We started from an antibody Fv against a FeoA family protein from Dethiosulfovibrio. None of what follows was measured: the structures were predicted, and every binding outcome was inferred from them.

The target: MQNSRSMSICPSGTKGLVLVIDGGNCMRNRLADMGVFPGALVEVLRNEGGPVLLKVGSGRLALGRQMAERIMIA

The starting design: VH: EVQLVQSGAEVKKPGESLRISCKGSGYTFTSSLIEWVRQMPGKGLEWMGDINLASSSITYSPSFQGHVTISADKSISTAYLQWSSLKASDTAMYYCARLHVRDFIAFDYWGQGTLVTVSS VL: DIVMTQTPLSLPVTPGEPASISCKSSQSLLLIGEGKELLTWYLQKPGQSPQLLIYWASKRASGVPDRFSGSGSGTDFTLKISRVEAEDVGVYYCQNFLRTPLTFGQGTKLEIK

The predicted pose of the binder on its target:
Amino acid sequence: MQNSRSMSICPSGTKGLVLVIDGGNCMRNRLADMGVFPGALVEVLRNEGGPVLLKVGSGRLALGRQMAERIMIA
Amino acid sequence: EVQLVQSGAEVKKPGESLRISCKGSGYTFTSSLIEWVRQMPGKGLEWMGDINLASSSITYSPSFQGHVTISADKSISTAYLQWSSLKASDTAMYYCARLHVRDFIAFDYWGQGTLVTVSS
Amino acid sequence: DIVMTQTPLSLPVTPGEPASISCKSSQSLLLIGEGKELLTWYLQKPGQSPQLLIYWASKRASGVPDRFSGSGSGTDFTLKISRVEAEDVGVYYCQNFLRTPLTFGQGTKLEIK
Repeated sequence: MQNSRSMSICPSGTKGLVLVIDGGNCMRNRLADMGVFPGALVEVLRNEGGPVLLKVGSGRLALGRQMAERIMIA
Repeated sequence: EVQLVQSGAEVKKPGESLRISCKGSGYTFTSSLIEWVRQMPGKGLEWMGDINLASSSITYSPSFQGHVTISADKSISTAYLQWSSLKASDTAMYYCARLHVRDFIAFDYWGQGTLVTVSS
Repeated sequence: DIVMTQTPLSLPVTPGEPASISCKSSQSLLLIGEGKELLTWYLQKPGQSPQLLIYWASKRASGVPDRFSGSGSGTDFTLKISRVEAEDVGVYYCQNFLRTPLTFGQGTKLEIK
């Protein structure tokens, strides 16, 4: 298993598991409602300095950079 | 100059297969996603799905999952939308669009559309 | 799925007068911790492909006249045209960009009366 890193520095094409979300309950609950929680398998589709595009399950979502900074990926 | 050029209009019968194309030029084709949008006659826009050209990852709208196939050939900067067996209800205009994600997120360039008519 | 609801669906306008179109989303389109709303507006002129007007709810795309403005936050968004011109005729769509499916509103048909 690779060392953890912030989602905000993961290049496009990165696949990994969400390890930790460093935020309050409101942020974690909103992310969980969108399928992003510890143990979820995700793929970073685009990370080009704007919103991060993330594939989760059969769908995808956009995350702000501040939110992506708080999500640790393995 | 960014352009998305789609294949020409198609007239088909129910049960036939079809693949329509969207060729991008004027930008690095693999730096974006290509989106597919359906517009049934007299109706609004419906997002069908997209393909991330960097990774070939595909996302479908649940309404279209299993009904169409999205693909691409990066060597010729072309994305495809494909049916194995057309139905009359597939009669519509089909657009491709580029998803810009570098400094904002939007469908910033659209193809001219491909009219698909499926009739007896 | 995020449902996008536009009102009105039909908007006849006298040239030179203002127009206002509402778009409401069933869920917030705000990026948490960001001041950005992932709501986009398009215009589809008769016989043409859609074209981008507004992104981030309020930012005009390149080449879009300043008579177009977008506003709103959370779930309630508005597109305004300060002075309608004949070239503004067409169908206006809002679209969610927060998560898939990237749903559109039903469209608002703007016509000159």

Numbering runs sequentially along each chain. Antibody residues are labelled heavy or light, and unlabelled ones are the target's.

The heavy chain lay over the target's strands, with heavy L33 and V101 against R46, and heavy E35 and D50 forming salt bridges to R60. The light chain's CDR-L1 reached R30 and M67 in the helices, while CDR-L3 hydrogen-bonded to the backbone of R60 and A62. Each round was compared with the best design so far, the parent sequence.

## Round 1: heavy S32F

Predicted binding after heavy S32F was on par with that of the parent sequence, which we kept. Serine and phenylalanine alike only grazed R46, so this CDR-H1 ring apparently found nothing to grip.

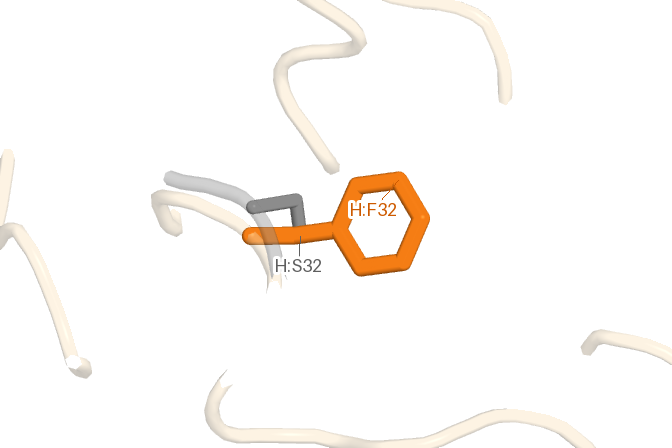
Heavy S32F, with the old side chain gray, the new one orange and no target residue, otherwise blue, near enough to draw. In every panel, a dashed line is a polar contact in that particular model; the text follows the consensus of the predictions, so the two can differ.

## Round 2: heavy A54Q, light G33I

For predicted binding, heavy A54Q with light G33I was detrimental, and we dropped both. The glutamine merely brushed R46 and nearby residues. The isoleucine packed against Q66 and M67, where glycine had hardly reached. Losing a flexible glycine may have strained CDR-L1, but neither swap was tested alone.

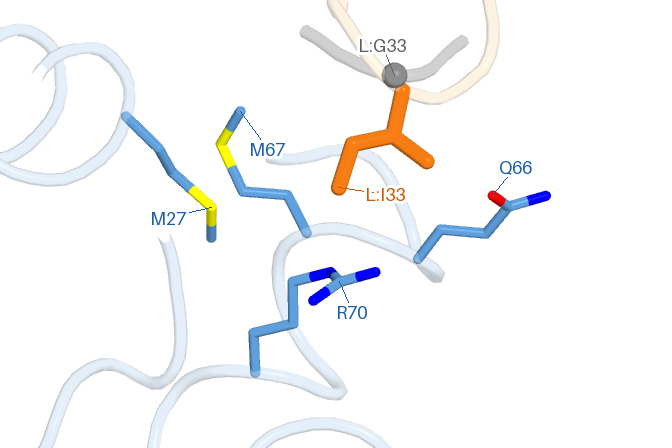
Light G33I with the target's M27, Q66, M67 and R70.

## Round 3: heavy L99Q, light L98Y

Introducing heavy L99Q and light L98Y sharply lowered predicted binding, so the parent sequence stood. The tyrosine kept the backbone bond to A62 and added contacts with R30 and M34. The glutamine, like the leucine before it, was peripheral. But heavy S31, L33 and V101 all let go of R46, which may have outweighed the gains.

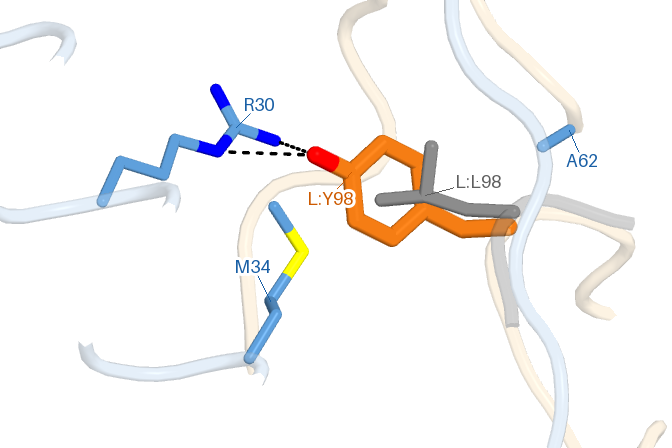
Light L98Y with the target's R30, M34 and A62.

## Round 4: heavy S57N, heavy R102K

The variant with heavy S57N and R102K was predicted to be neither stronger nor weaker, and was set aside. Lysine preserved the backbone bond to G50. Asparagine added packing on L45 and K55, but its CDR-H2 neighbors lost contacts with E43, L45 and K55, plausibly an even trade.

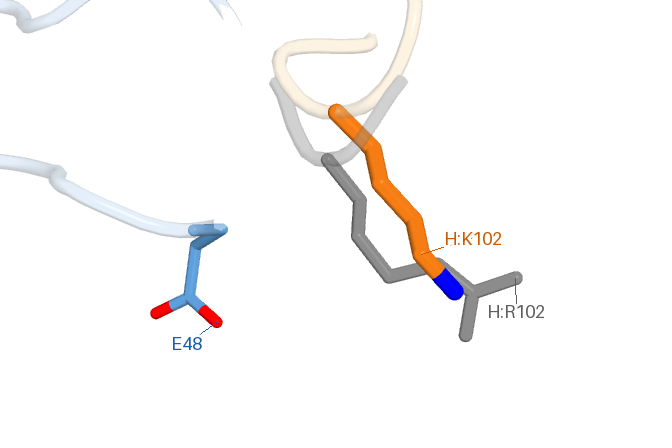
Heavy R102K beside the target's E48.

## Round 5: light I32L, light R99M

Predicted binding after light I32L and R99M was better, and this became the parent sequence. Isoleucine had rested on R30 and M67. Leucine packed on M34, L63 and M67 and made a backbone bond to G64. Methionine kept arginine's contacts with M34 and L61, without the charge. Both plausibly suited this greasy patch, though we cannot divide the credit.

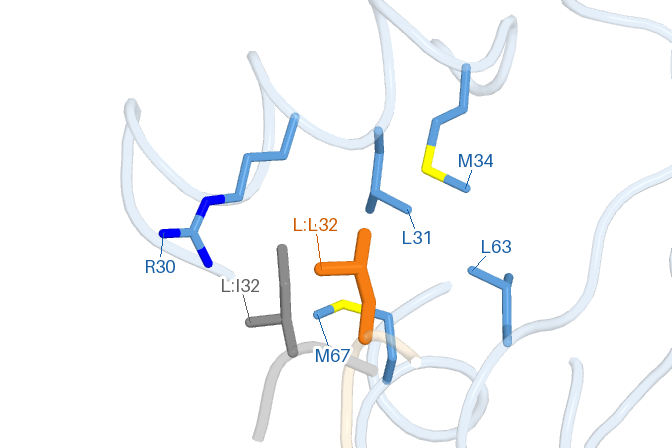
Light I32L among the target's R30, L31, M34, L63 and M67.

## Round 6: light L98F

Light L98F was strongly detrimental to predicted binding, and we kept the leucine. Both residues packed on M34 and bonded to the backbone of A62, so the contacts don't explain the drop. Taken with the earlier tyrosine, it suggests that an aromatic ring fits poorly here.

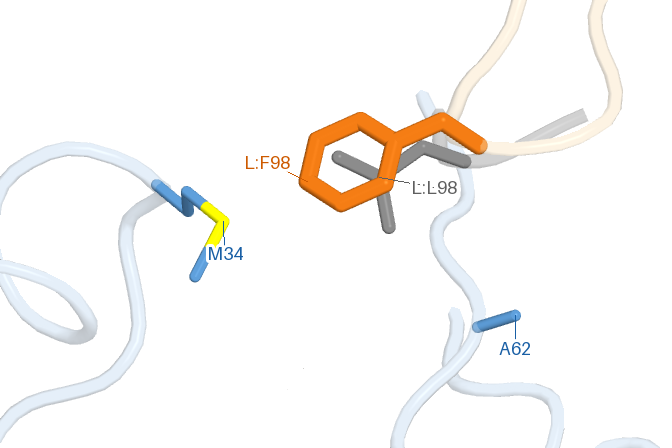
Light L98F with the target's M34 and A62.

## Round 7: light L32H

Introducing light L32H lowered predicted binding, so leucine stayed. Histidine held on to G64 and M67 but lost the packing on M34 and L63. A flat, polar ring was probably a poor match for that hydrophobic surface.

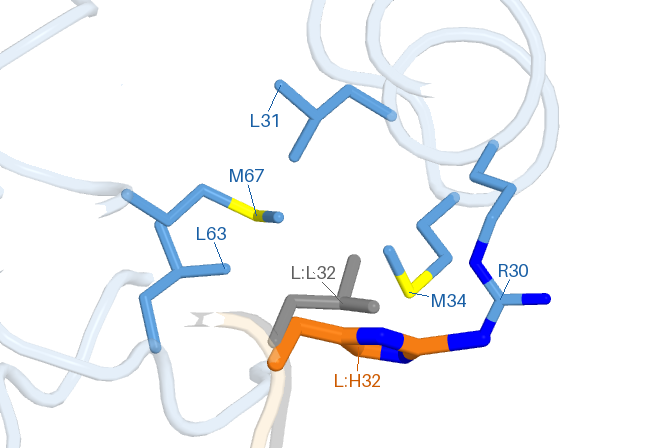
Light L32H among the target's R30, L31, M34, L63 and M67.

## Round 8: heavy S31W, heavy T59Q

The variant with heavy S31W and T59Q was predicted to be much the weaker binder, and was discarded. Tryptophan retained the backbone bond to R46, and glutamine extended threonine's packing from G59 to R60. Heavy L33, however, came off R46. Added bulk may have disturbed the fit, but either swap could be responsible.

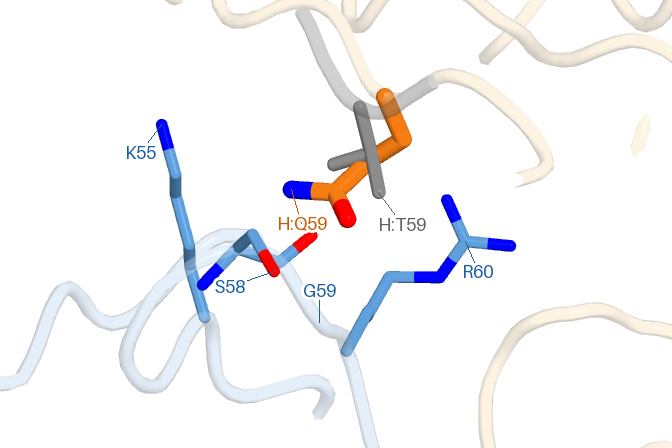
Heavy T59Q with the target's K55, S58, G59 and R60.

## Round 9: heavy A54L

Predicted binding after heavy A54L was better, giving us a new parent sequence. Alanine had only skimmed R46, whereas leucine packed on S12. R46 also gained hydrogen bonds from heavy N52 and the backbone of heavy T30 and S32. This lone CDR-H2 swap may therefore have helped by settling the loops around that arginine.

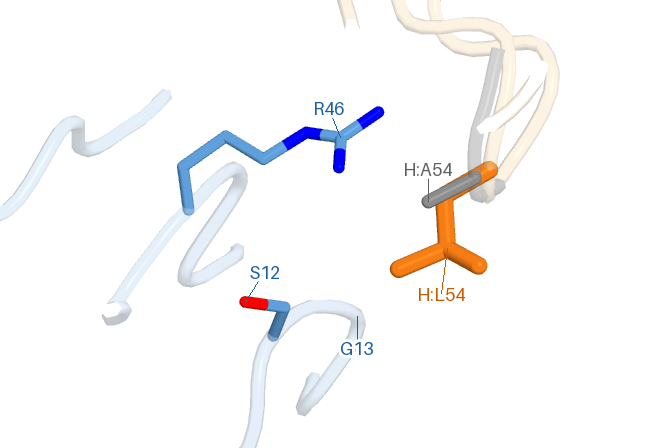
Heavy A54L with the target's S12, G13 and R46.

## Round 10: heavy S32D, heavy S55A

For predicted binding, heavy S32D with S55A was detrimental, and neither was kept. Aspartate lost serine's backbone bond to R46 and formed no salt bridge in return. Alanine, lacking a hydroxyl, gave up the hydrogen bond to E43. Either loss could have mattered, and heavy E35 also parted from R60.

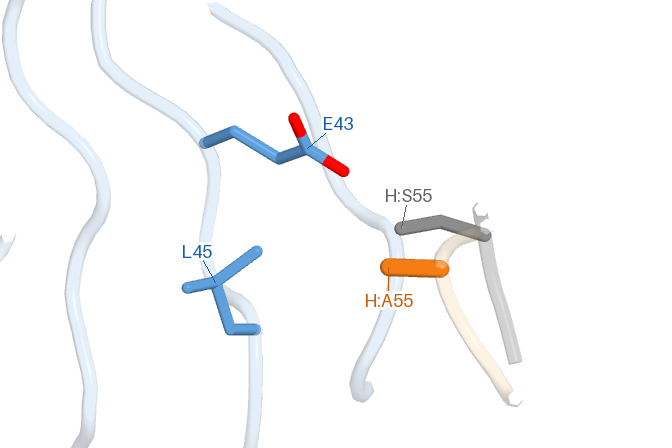
Heavy S55A with the target's E43 and L45.

## Round 11: heavy L33K, heavy E35Y

Introducing heavy L33K and E35Y cut predicted binding severely, and we discarded them. The leucine had packed on R46 and the glutamate had paired with R60, but the variant could not be placed reliably. Adding a positive charge and removing a negative one near these arginines was probably unfavorable.

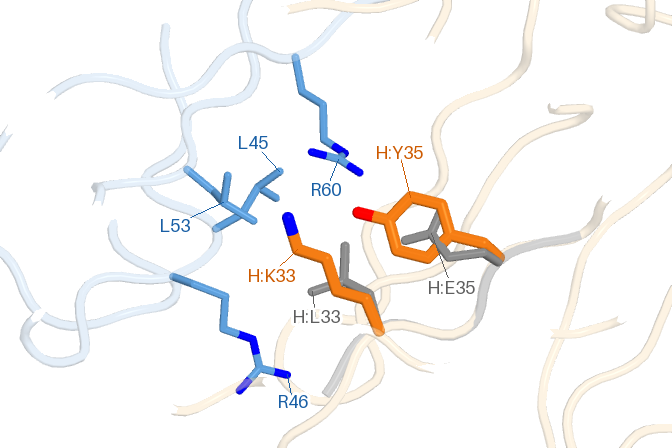
Heavy L33K and E35Y laid onto the earlier design's pose, with the target's L45, R46, L53 and R60.

## Round 12: heavy S32E, heavy T59Q

The variant with heavy S32E and T59Q was predicted to be the weaker binder, leaving the parent sequence unchanged. Glutamate, like aspartate, lost the backbone bond to R46 without pairing with its charge. Glutamine surrendered threonine's hydrogen bond to K55 and its packing on G59. The shorter originals seemed to fit better, though their effects weren't separated.

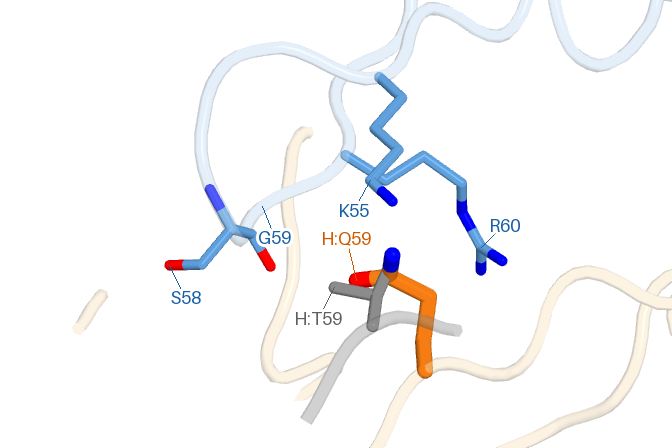
Heavy T59Q beside the target's K55, S58, G59 and R60.

## Round 13: heavy N52D, heavy I105L

Predicted binding after heavy N52D and I105L was better, and both entered the parent sequence. Asparagine had contacted L45 and hydrogen-bonded to R46, while aspartate formed a salt bridge with R46. In CDR-H3, leucine kept isoleucine's contact with P51 but lost L53. Heavy L54 moved from S12 onto R46, and heavy E35 lost its bridge to R60. The new charge pair is a plausible cause of the gain, but it wasn't isolated.

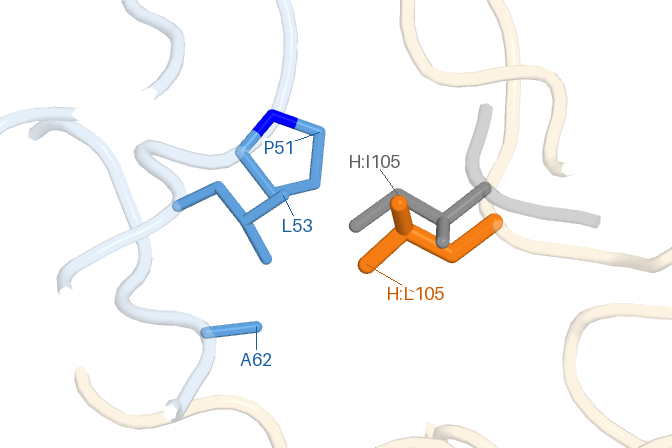
Heavy I105L with the target's P51, L53 and A62.

## Round 14: heavy D50N, heavy D52L

For predicted binding, heavy D50N with D52L was highly detrimental, so both aspartates stayed. They had bridged to R60 and R46 respectively, and without them no trustworthy pose emerged. That suggests at least one of these charges was an anchor.

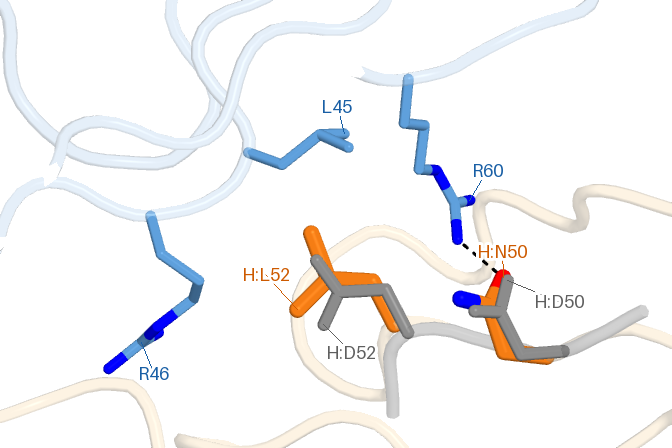
Heavy D50N and D52L with the target's L45, R46 and R60.

## Round 15: heavy L33I, heavy V101T

Introducing heavy L33I and V101T left predicted binding essentially intact, and we kept the parent sequence. Isoleucine packed on R46, which the leucine by now scarcely reached, and threonine packed there as the similarly shaped valine had. Heavy T30 and S32 lost their backbone bonds to R46, perhaps cancelling any gain.

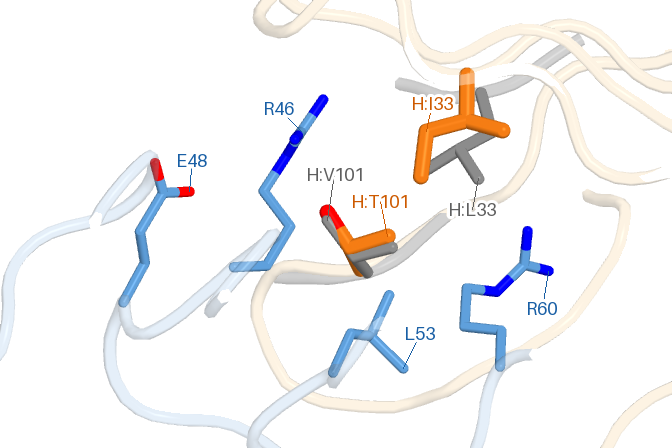
Heavy L33I and V101T with the target's R46, E48, L53 and R60.

## What the target wants

The best design came from round 13 and carried light I32L and R99M with heavy A54L, N52D and I105L. Its modelled interface was confident, and its predicted binding was far better than at the start.

Its sequence: VH: EVQLVQSGAEVKKPGESLRISCKGSGYTFTSSLIEWVRQMPGKGLEWMGDIDLLSSSITYSPSFQGHVTISADKSISTAYLQWSSLKASDTAMYYCARLHVRDFLAFDYWGQGTLVTVSS VL: DIVMTQTPLSLPVTPGEPASISCKSSQSLLLLGEGKELLTWYLQKPGQSPQLLIYWASKRASGVPDRFSGSGSGTDFTLKISRVEAEDVGVYYCQNFLMTPLTFGQGTKLEIK

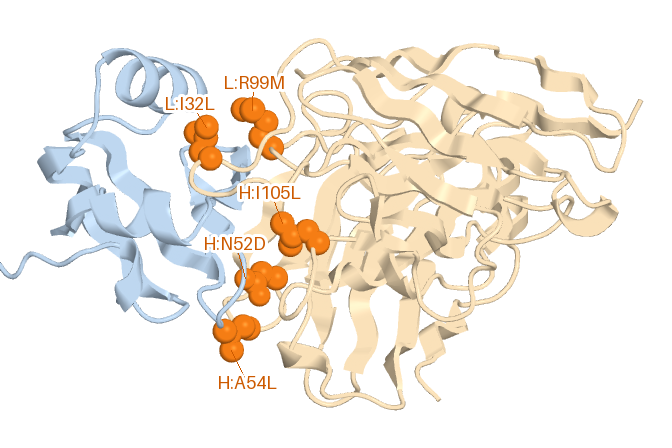
The final complex, target pale blue and binder pale orange, with side chains that differ from the start as orange spheres.

The predictions favored well-placed acids facing the target's arginines: heavy D50 for R60 and heavy D52 for R46, with leucine at heavy 54 alongside. Small polar residues at heavy 30 to 32 offered backbone bonds to R46, and heavy T59 met K55. Across M34, L61, L63 and M67, the preference was for nonaromatic hydrophobic side chains, namely light L32, L98 and M99. Light L31 packed beside them, and light T100 held the backbone of R60.

The predictions argued against aromatics at light 98 and histidine at light 32. Less certainly, since these came in paired swaps, they disfavored acids at heavy 32, glutamine at heavy 59, and any shift toward positive charge at heavy 33, 35, 50 and 52.